An arginine on a helix of the target marks this site, offering a long, positively charged side chain near an exposed strand. The target is a DUF982 domain-containing protein from Hyphomicrobiales, possibly just one domain of it, and the binder is a nanobody.

Target sequence: MKRAIWDTPITLEDPVTGIMRTVKTVRQARSMLDRSWPAYHGSQYRRAEQICDDALKGGCDGTKARQAFIAAAVEAHFRLS

Starting nanobody: QVQLVESGGGLVQAGDSLRVSCAGSGFISRFWNTGWFRQAPGKEREFVASIDRDGLTSYADSVRGRFTISRDNAESMMYLQMNSLKPEDTAVYYCAAARHHTHNLYEEENVHYWGQGTQVTVSS

The predicted pose of the binder on its target:
């Protein structure tokens, strides 16, 4: 069983605050969606919530969750590095 | 009563490394989000780094790539490893904690508990 540690961490820069966050796991991504996201929640945000939740339950592999999280971050205007 | 106590501050030269520690009385696991702020002379206190119970780390841009935050819930300790120190890193460093999982530590108003601070001085 793979814990959802991604081979390549995702580093995001908040476009308003400049705060840098490094996300290495599905659980960390889920935490960021909950606590560190803009107030507007678009369709990619909602998809990322669902896929991350499914991955944490063991329902799908973390690669889908990683890609869904990236799409949500792009929608929210985070800078990926 | 919750108390946060910093240690490990001191005087170092530019380019050196230093590790500051924060000890929490009681259960550090009660704090959802923990982190560090700093205040240089004549400046407002600013966010440095935070780590939550899930291990998600956040850093101010000014310390990116140089500072590493970590947390040891079993020992009720939080650490800030500071590498490649610069004179502009000179400040009093405060550990900080928030109880609620919905509160970020970037905003000072969300901090529920502060330490007393430890001085870090970086000479050129």

All structures and outcomes here are a model's predictions, plausible but never measured. Numbering runs sequentially along each chain, not by an antibody scheme. Each variant mutates the template, the best nanobody so far.

## Ser58 and Tyr106

In the binder, Ser58 of CDR2 hydrogen-bonds to target Arg21, and Tyr106 of CDR3 rests on target Thr17 and Ile19. What follows from mutating Ser58 to Tyr and Tyr106 to Phe?

Predicted binding is reduced, and the template stays. The model cannot place this variant reliably. A ring may crowd the serine's space, or the hydroxyl at 106 may matter, but the pair does not separate these possibilities.

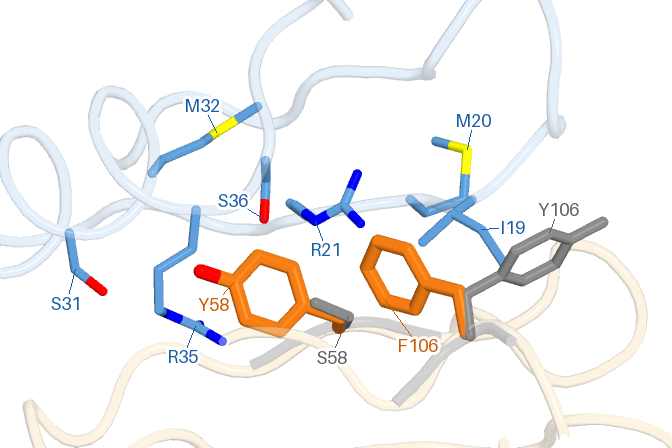
Ser58 to Tyr and Tyr106 to Phe on the template's pose, with old side chains gray, new ones orange and target residues, including Ile19 and Arg21, blue. These views use one predicted model apiece and draw its polar contacts as dashes; the discussion ignores those that don't recur across predictions.

## Asp52

Binder Asp52 hydrogen-bonds to target Ser31 and forms a salt bridge with target Arg35. How does Asp52 to Gln fare?

It is disfavored by the calculation, and no dependable pose emerges. Glutamine is longer and uncharged, so it cannot form the salt bridge and probably fits the hydrogen bond less well.

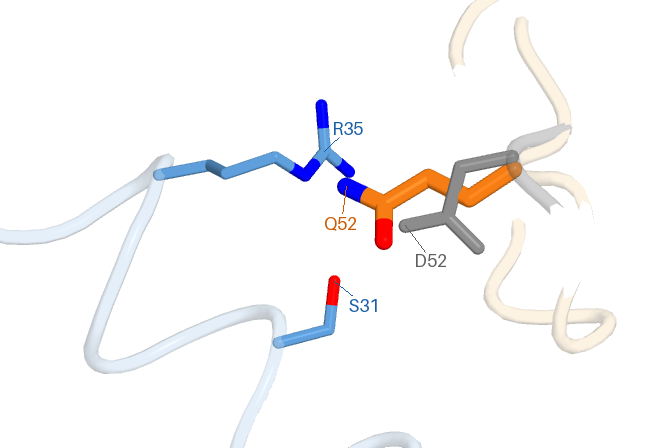
Asp52 to Gln on the template's pose, beside target Ser31 and Arg35.

## Thr57 and Asn104

Binder Thr57 pairs backbone to backbone with target Thr22, while binder Asn104 has no consistent partner. What do Thr57 to Val and Asn104 to Gly do?

Predicted binding is essentially unchanged, and neither is adopted. Val57 only grazes target Met20, Arg21 and Thr22, and binder Trp32 loses its packing against target Arg35. Valine resembles threonine in shape, though the contacts do not explain why these losses cost so little.

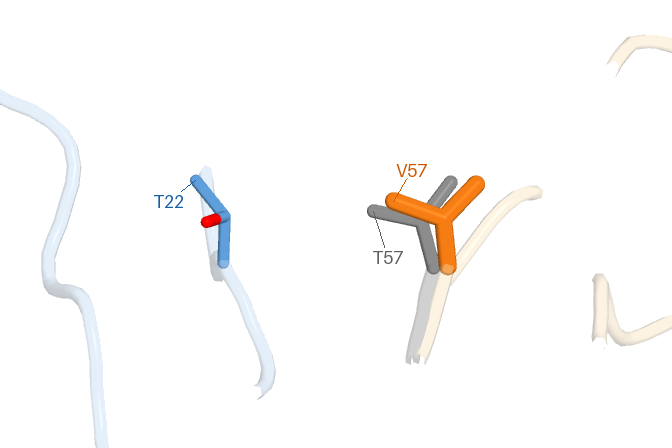
Thr57 to Val beside target Thr22.

## Asp54 and Leu56

Binder Asp54 lies against target Arg27 and Ser31, with a backbone hydrogen bond to Gln28. Binder Leu56 nestles among target Val23, Gln28 and Met32. What happens with Asp54 to Ser and Leu56 to Arg?

The pair is predicted to be damaging, and its placement is uncertain. Arginine probably suits the largely nonpolar patch poorly, and serine gives up a negative charge near the target's arginines. Either could be responsible.

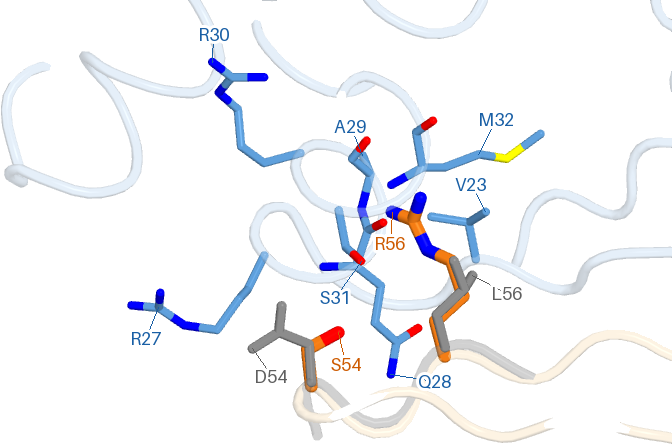
Asp54 to Ser and Leu56 to Arg on the template's pose, near target Val23, Arg27, Gln28 and Met32.

## Thr57

Binder Thr57 holds target Thr22 through its backbone. What comes of removing the side chain with Thr57 to Gly?

The modelled interface improves, and this variant becomes the template. Gly57 keeps the same hydrogen bond, so no new contact explains the gain. Shedding a branched side chain may let the backbone settle more easily against the target strand.

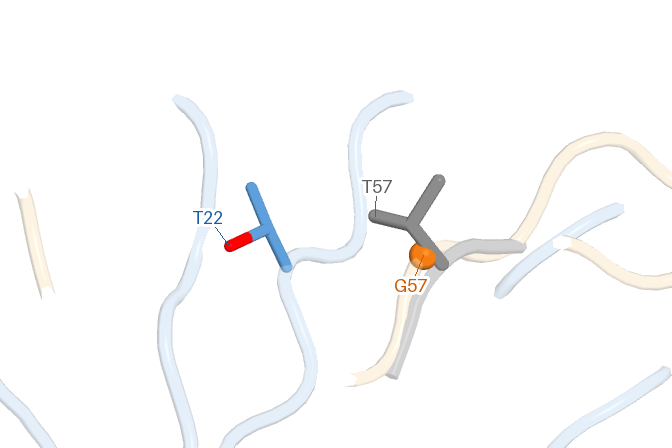
Thr57 to Gly beside target Thr22.

## Asp54 and Tyr106

Binder Asp54 now forms a salt bridge with target Arg35 besides touching Arg27, Gln28 and Ser31. Binder Tyr106 leans on target Ile19. How do Asp54 to Leu and Tyr106 to Trp fare?

They bring a large predicted loss, with no trustworthy pose. Leucine cannot form the salt bridge, and tryptophan may be too bulky, but their separate effects are unknown.

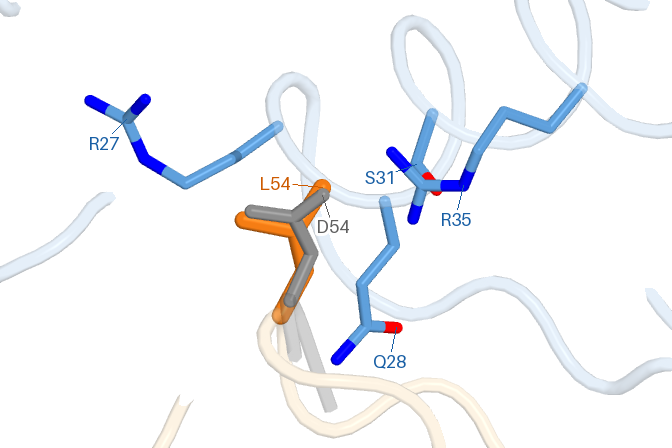
Asp54 to Leu on the template's pose, with target Arg27, Gln28, Ser31 and Arg35.

## His101 and Leu105

In CDR3, His101 brushes target Arg35, and Leu105 makes no lasting contact with the target. What results from His101 to Asp and Leu105 to Tyr?

The pair is predicted to be advantageous, and both mutations join the template. Asp101 still only brushes the arginine and Tyr105 finds no regular partner, but binder His103 now lies against target Arg35. The benefit may come from a shifted loop or from charge attraction at a distance, and neither mutation can be credited alone.

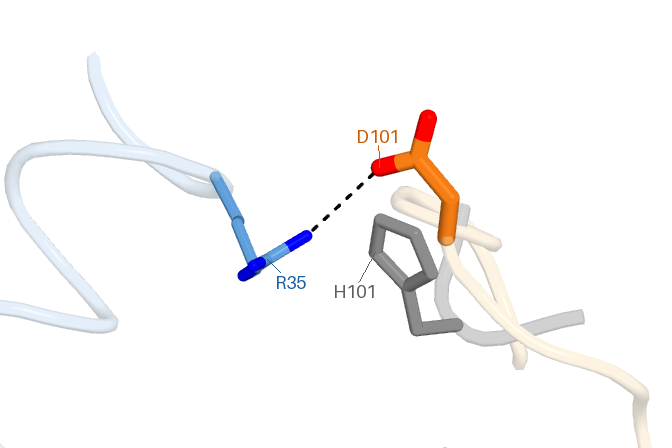
His101 to Asp beside target Arg35.

## Asp101 and Tyr106

Binder Asp101 sits at the fringe of target Arg35, and binder Tyr106 covers target Thr17 and Ile19. What about Asp101 to Thr with Tyr106 to Gly?

Predicted binding is sharply reduced, and the model settles on no clear arrangement. Losing the ring's packing surface is a plausible cause, although removing the charge at 101 may contribute.

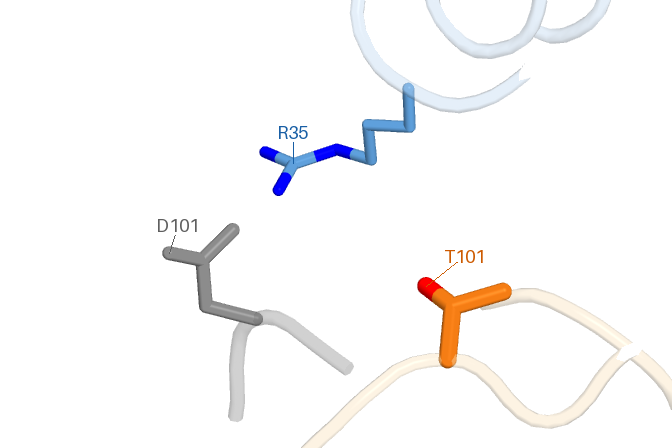
Asp101 to Thr on the template's pose, beside target Arg35.

## Asp54 and Leu56 revisited

Binder Asp54 meets target Arg27, Gln28 and Ser31, while binder Leu56 touches target Arg21, Val23, Gln28 and Met32. What is the effect of Asp54 to Ser with Leu56 to Phe?

The calculation strongly disfavors the variant and leaves its contacts unresolved. Phenylalanine is nonpolar, but its rigid ring may not fit where leucine does. Both variants at 56 also carry Ser54, however, so losing the aspartate could explain both results.

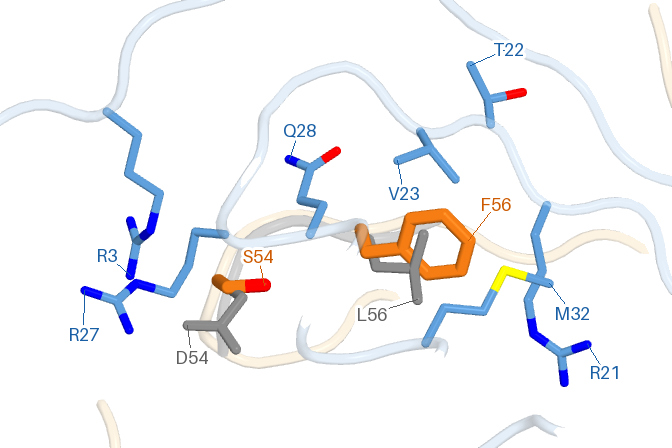
Asp54 to Ser and Leu56 to Phe on the template's pose, near target Arg21, Val23, Arg27, Gln28 and Met32.

## Asp52 revisited

In this template, binder Asp52 hydrogen-bonds to target Ser31. What does Asp52 to Glu, with the same charge and an extra methylene, do?

It is predicted to be severely damaging, and the new contacts cannot be assigned with confidence. Together with the glutamine result, this suggests that the position needs aspartate's short reach and that charge alone is insufficient.

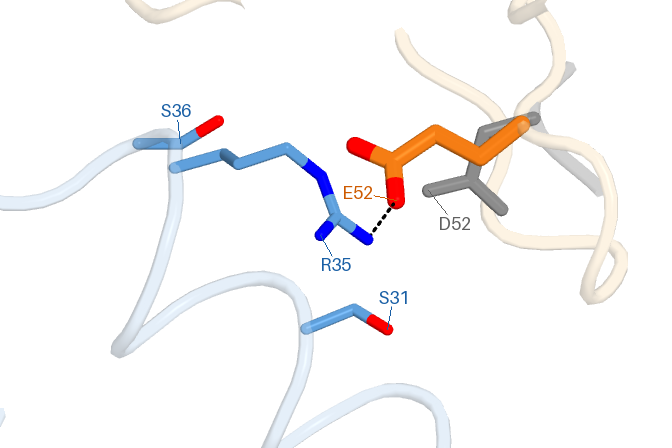
Asp52 to Glu with target Ser31, Arg35 and Ser36.

## Tyr59

The backbone of binder Tyr59 hydrogen-bonds to that of target Met20. How does Tyr59 to Ala fare?

The modelled interface deteriorates. Ala59 retains the backbone bond, but binder Leu56 loses contact with target Arg21. A larger side chain at 59 may help hold this stretch of CDR2 in position.

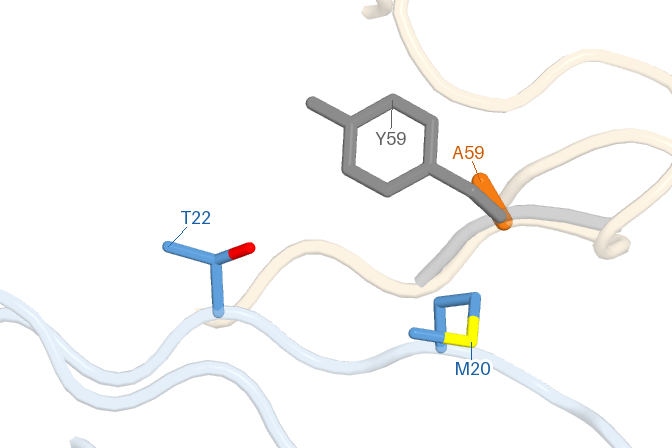
Tyr59 to Ala with target Met20 and Thr22.

## Gly57 and Tyr59

Binder Gly57 and Tyr59 pair with the backbone of target Thr22 and Met20, respectively. What follows from Gly57 to Glu and Tyr59 to Glu?

The result is a predicted gain, and both are carried forward. The backbone bonds persist, Glu57 forms a salt bridge with target Lys24, and Glu59 lies against target Met20. Elsewhere, binder Arg53 meets target Arg35, binder Asp54 hydrogen-bonds to target Ser31, and binder His103 bonds to the backbone of target Asp34. The glutamates seem to add side-chain contacts while preserving strand pairing, though neither is tested alone.

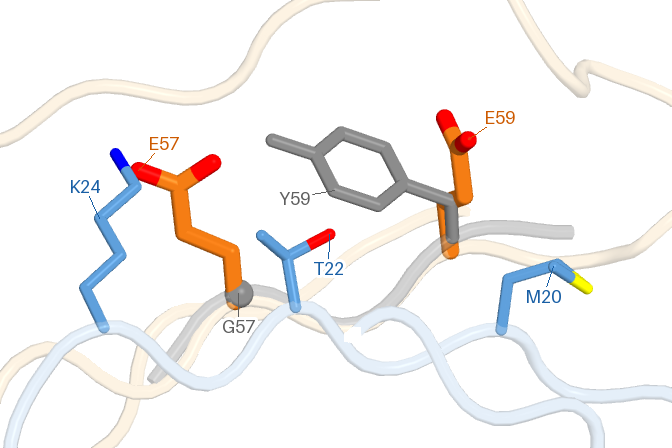
Gly57 to Glu and Tyr59 to Glu with target Met20, Thr22 and Lys24.

## Asp52 and Asp101

Binder Asp52 bonds to target Ser31 and pairs with the charge of target Arg35, which binder Asp101 touches only lightly. What happens with Asp52 to Ser and Asp101 to Leu?

A large predicted loss follows, without a reliable pose. Both mutations remove negative charge near the arginine, probably leaving it poorly complemented.

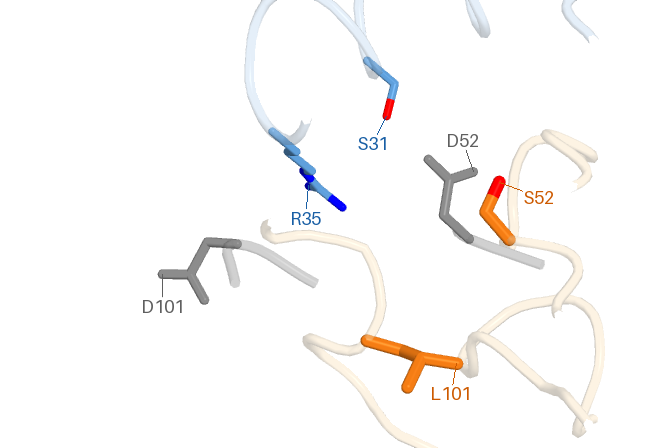
Asp52 to Ser and Asp101 to Leu with target Ser31 and Arg35.

## His103 and His112

Binder His103 hydrogen-bonds to the backbone of target Asp34 and rests on target Arg35, while binder His112 has no persistent contact. What do His103 to Arg and His112 to Ala change?

They are predicted to be tolerated, with no clear advantage, so the template stays. Arg103 reproduces the histidine's contacts, and Ala112 remains disengaged. Either side chain at 103 can apparently donate the hydrogen bond.

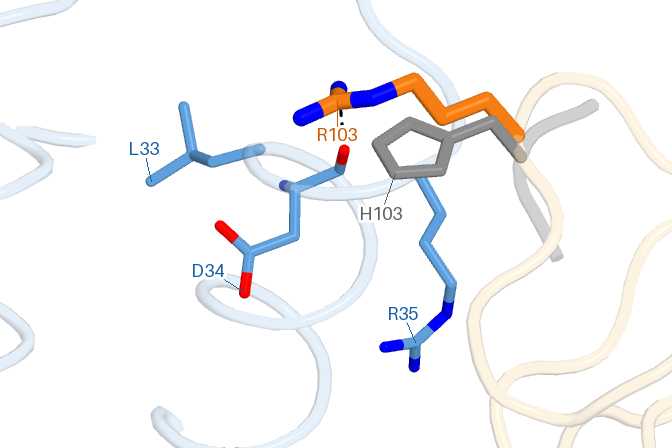
His103 to Arg with target Leu33, Asp34 and Arg35.

## Thr34 and His103

The binder's Thr34, in CDR1, has no stable target contact, and its His103 engages target Asp34 and Arg35. How does Thr34 to Leu with His103 to Arg compare?

Predicted binding is about the same, and the template is retained. Leu34 gains no partner, while Arg103 hydrogen-bonds to the backbone of target Asp34 and Trp37. Binder His100 gains a backbone hydrogen bond to target Arg35. Binder Arg53 leaves that arginine, shedding both packing and a like-charge approach, and binder Asp54 loses its bond to target Ser31. These changes may roughly cancel.

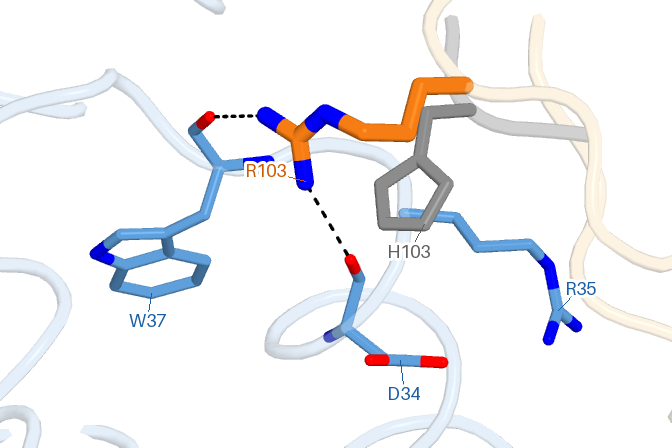
His103 to Arg with target Asp34, Arg35 and Trp37.

## Asp52 and Arg53

Binder Asp52 links target Ser31 and Arg35, and binder Arg53 lies against that arginine despite their like charges. What comes of Asp52 to Phe and Arg53 to Asn?

The modelled interface deteriorates greatly. Phe52 only skims target Ser31 and Ser36. Asn53 and the backbone of binder His100 gain hydrogen bonds to target Arg35, but binder Asp54 loses its packing on target Arg27 and Ser31 and its bond to Gln28. The bulky, uncharged ring probably displaces the loop, outweighing any relief of repulsion, though its effect is not isolated.

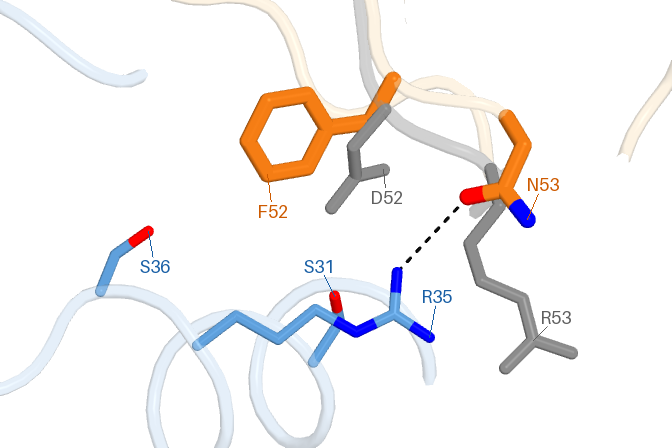
Asp52 to Phe and Arg53 to Asn with target Ser31, Arg35 and Ser36.

## What this target wants

The best design combines Thr57 to Glu (by way of Gly), Tyr59 to Glu, His101 to Asp and Leu105 to Tyr. Its predicted binding is greatly improved over the start, and its interface is modelled with confidence.

Final nanobody: QVQLVESGGGLVQAGDSLRVSCAGSGFISRFWNTGWFRQAPGKEREFVASIDRDGLESEADSVRGRFTISRDNAESMMYLQMNSLKPEDTAVYYCAAARHDTHNYYEEENVHYWGQGTQVTVSS

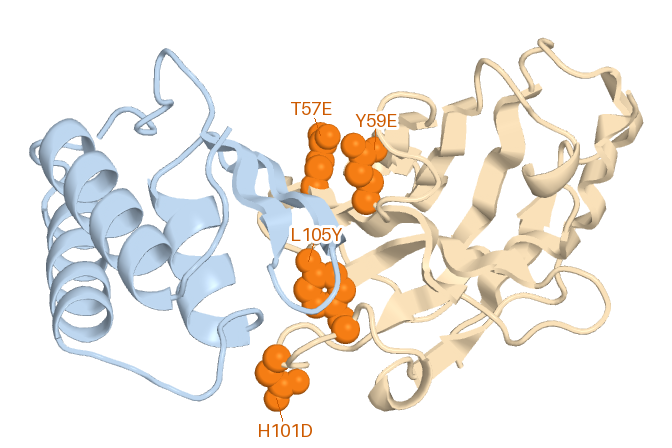
The final complex, with the target pale blue, the binder pale orange and side chains that differ from the start as orange spheres.

The predictions favor an interface carried by CDR2. Facing the target's helix, short acidic Asp52 and Asp54 engage target Ser31 and Arg35, while aliphatic Leu56 sits by target Val23 and Met32. Along the strand, binder positions 57 and 59 pair through their backbones, and glutamates at both add contacts with target Lys24 and Met20. Between them, small, polar Ser58 bonds to target Arg21.

In CDR3, the predictions favor a hydrogen-bond donor, histidine or arginine, at 103 and a tyrosine at 106 against target Ile19. Asp101 and Tyr105 are favored together, perhaps indirectly.

The clearest changes to avoid are replacing Asp52, even with glutamate, and trimming position 59 to alanine. Variants that alter Asp54, Leu56, Ser58 or Tyr106 are also disfavored, although that evidence comes entirely from paired mutations.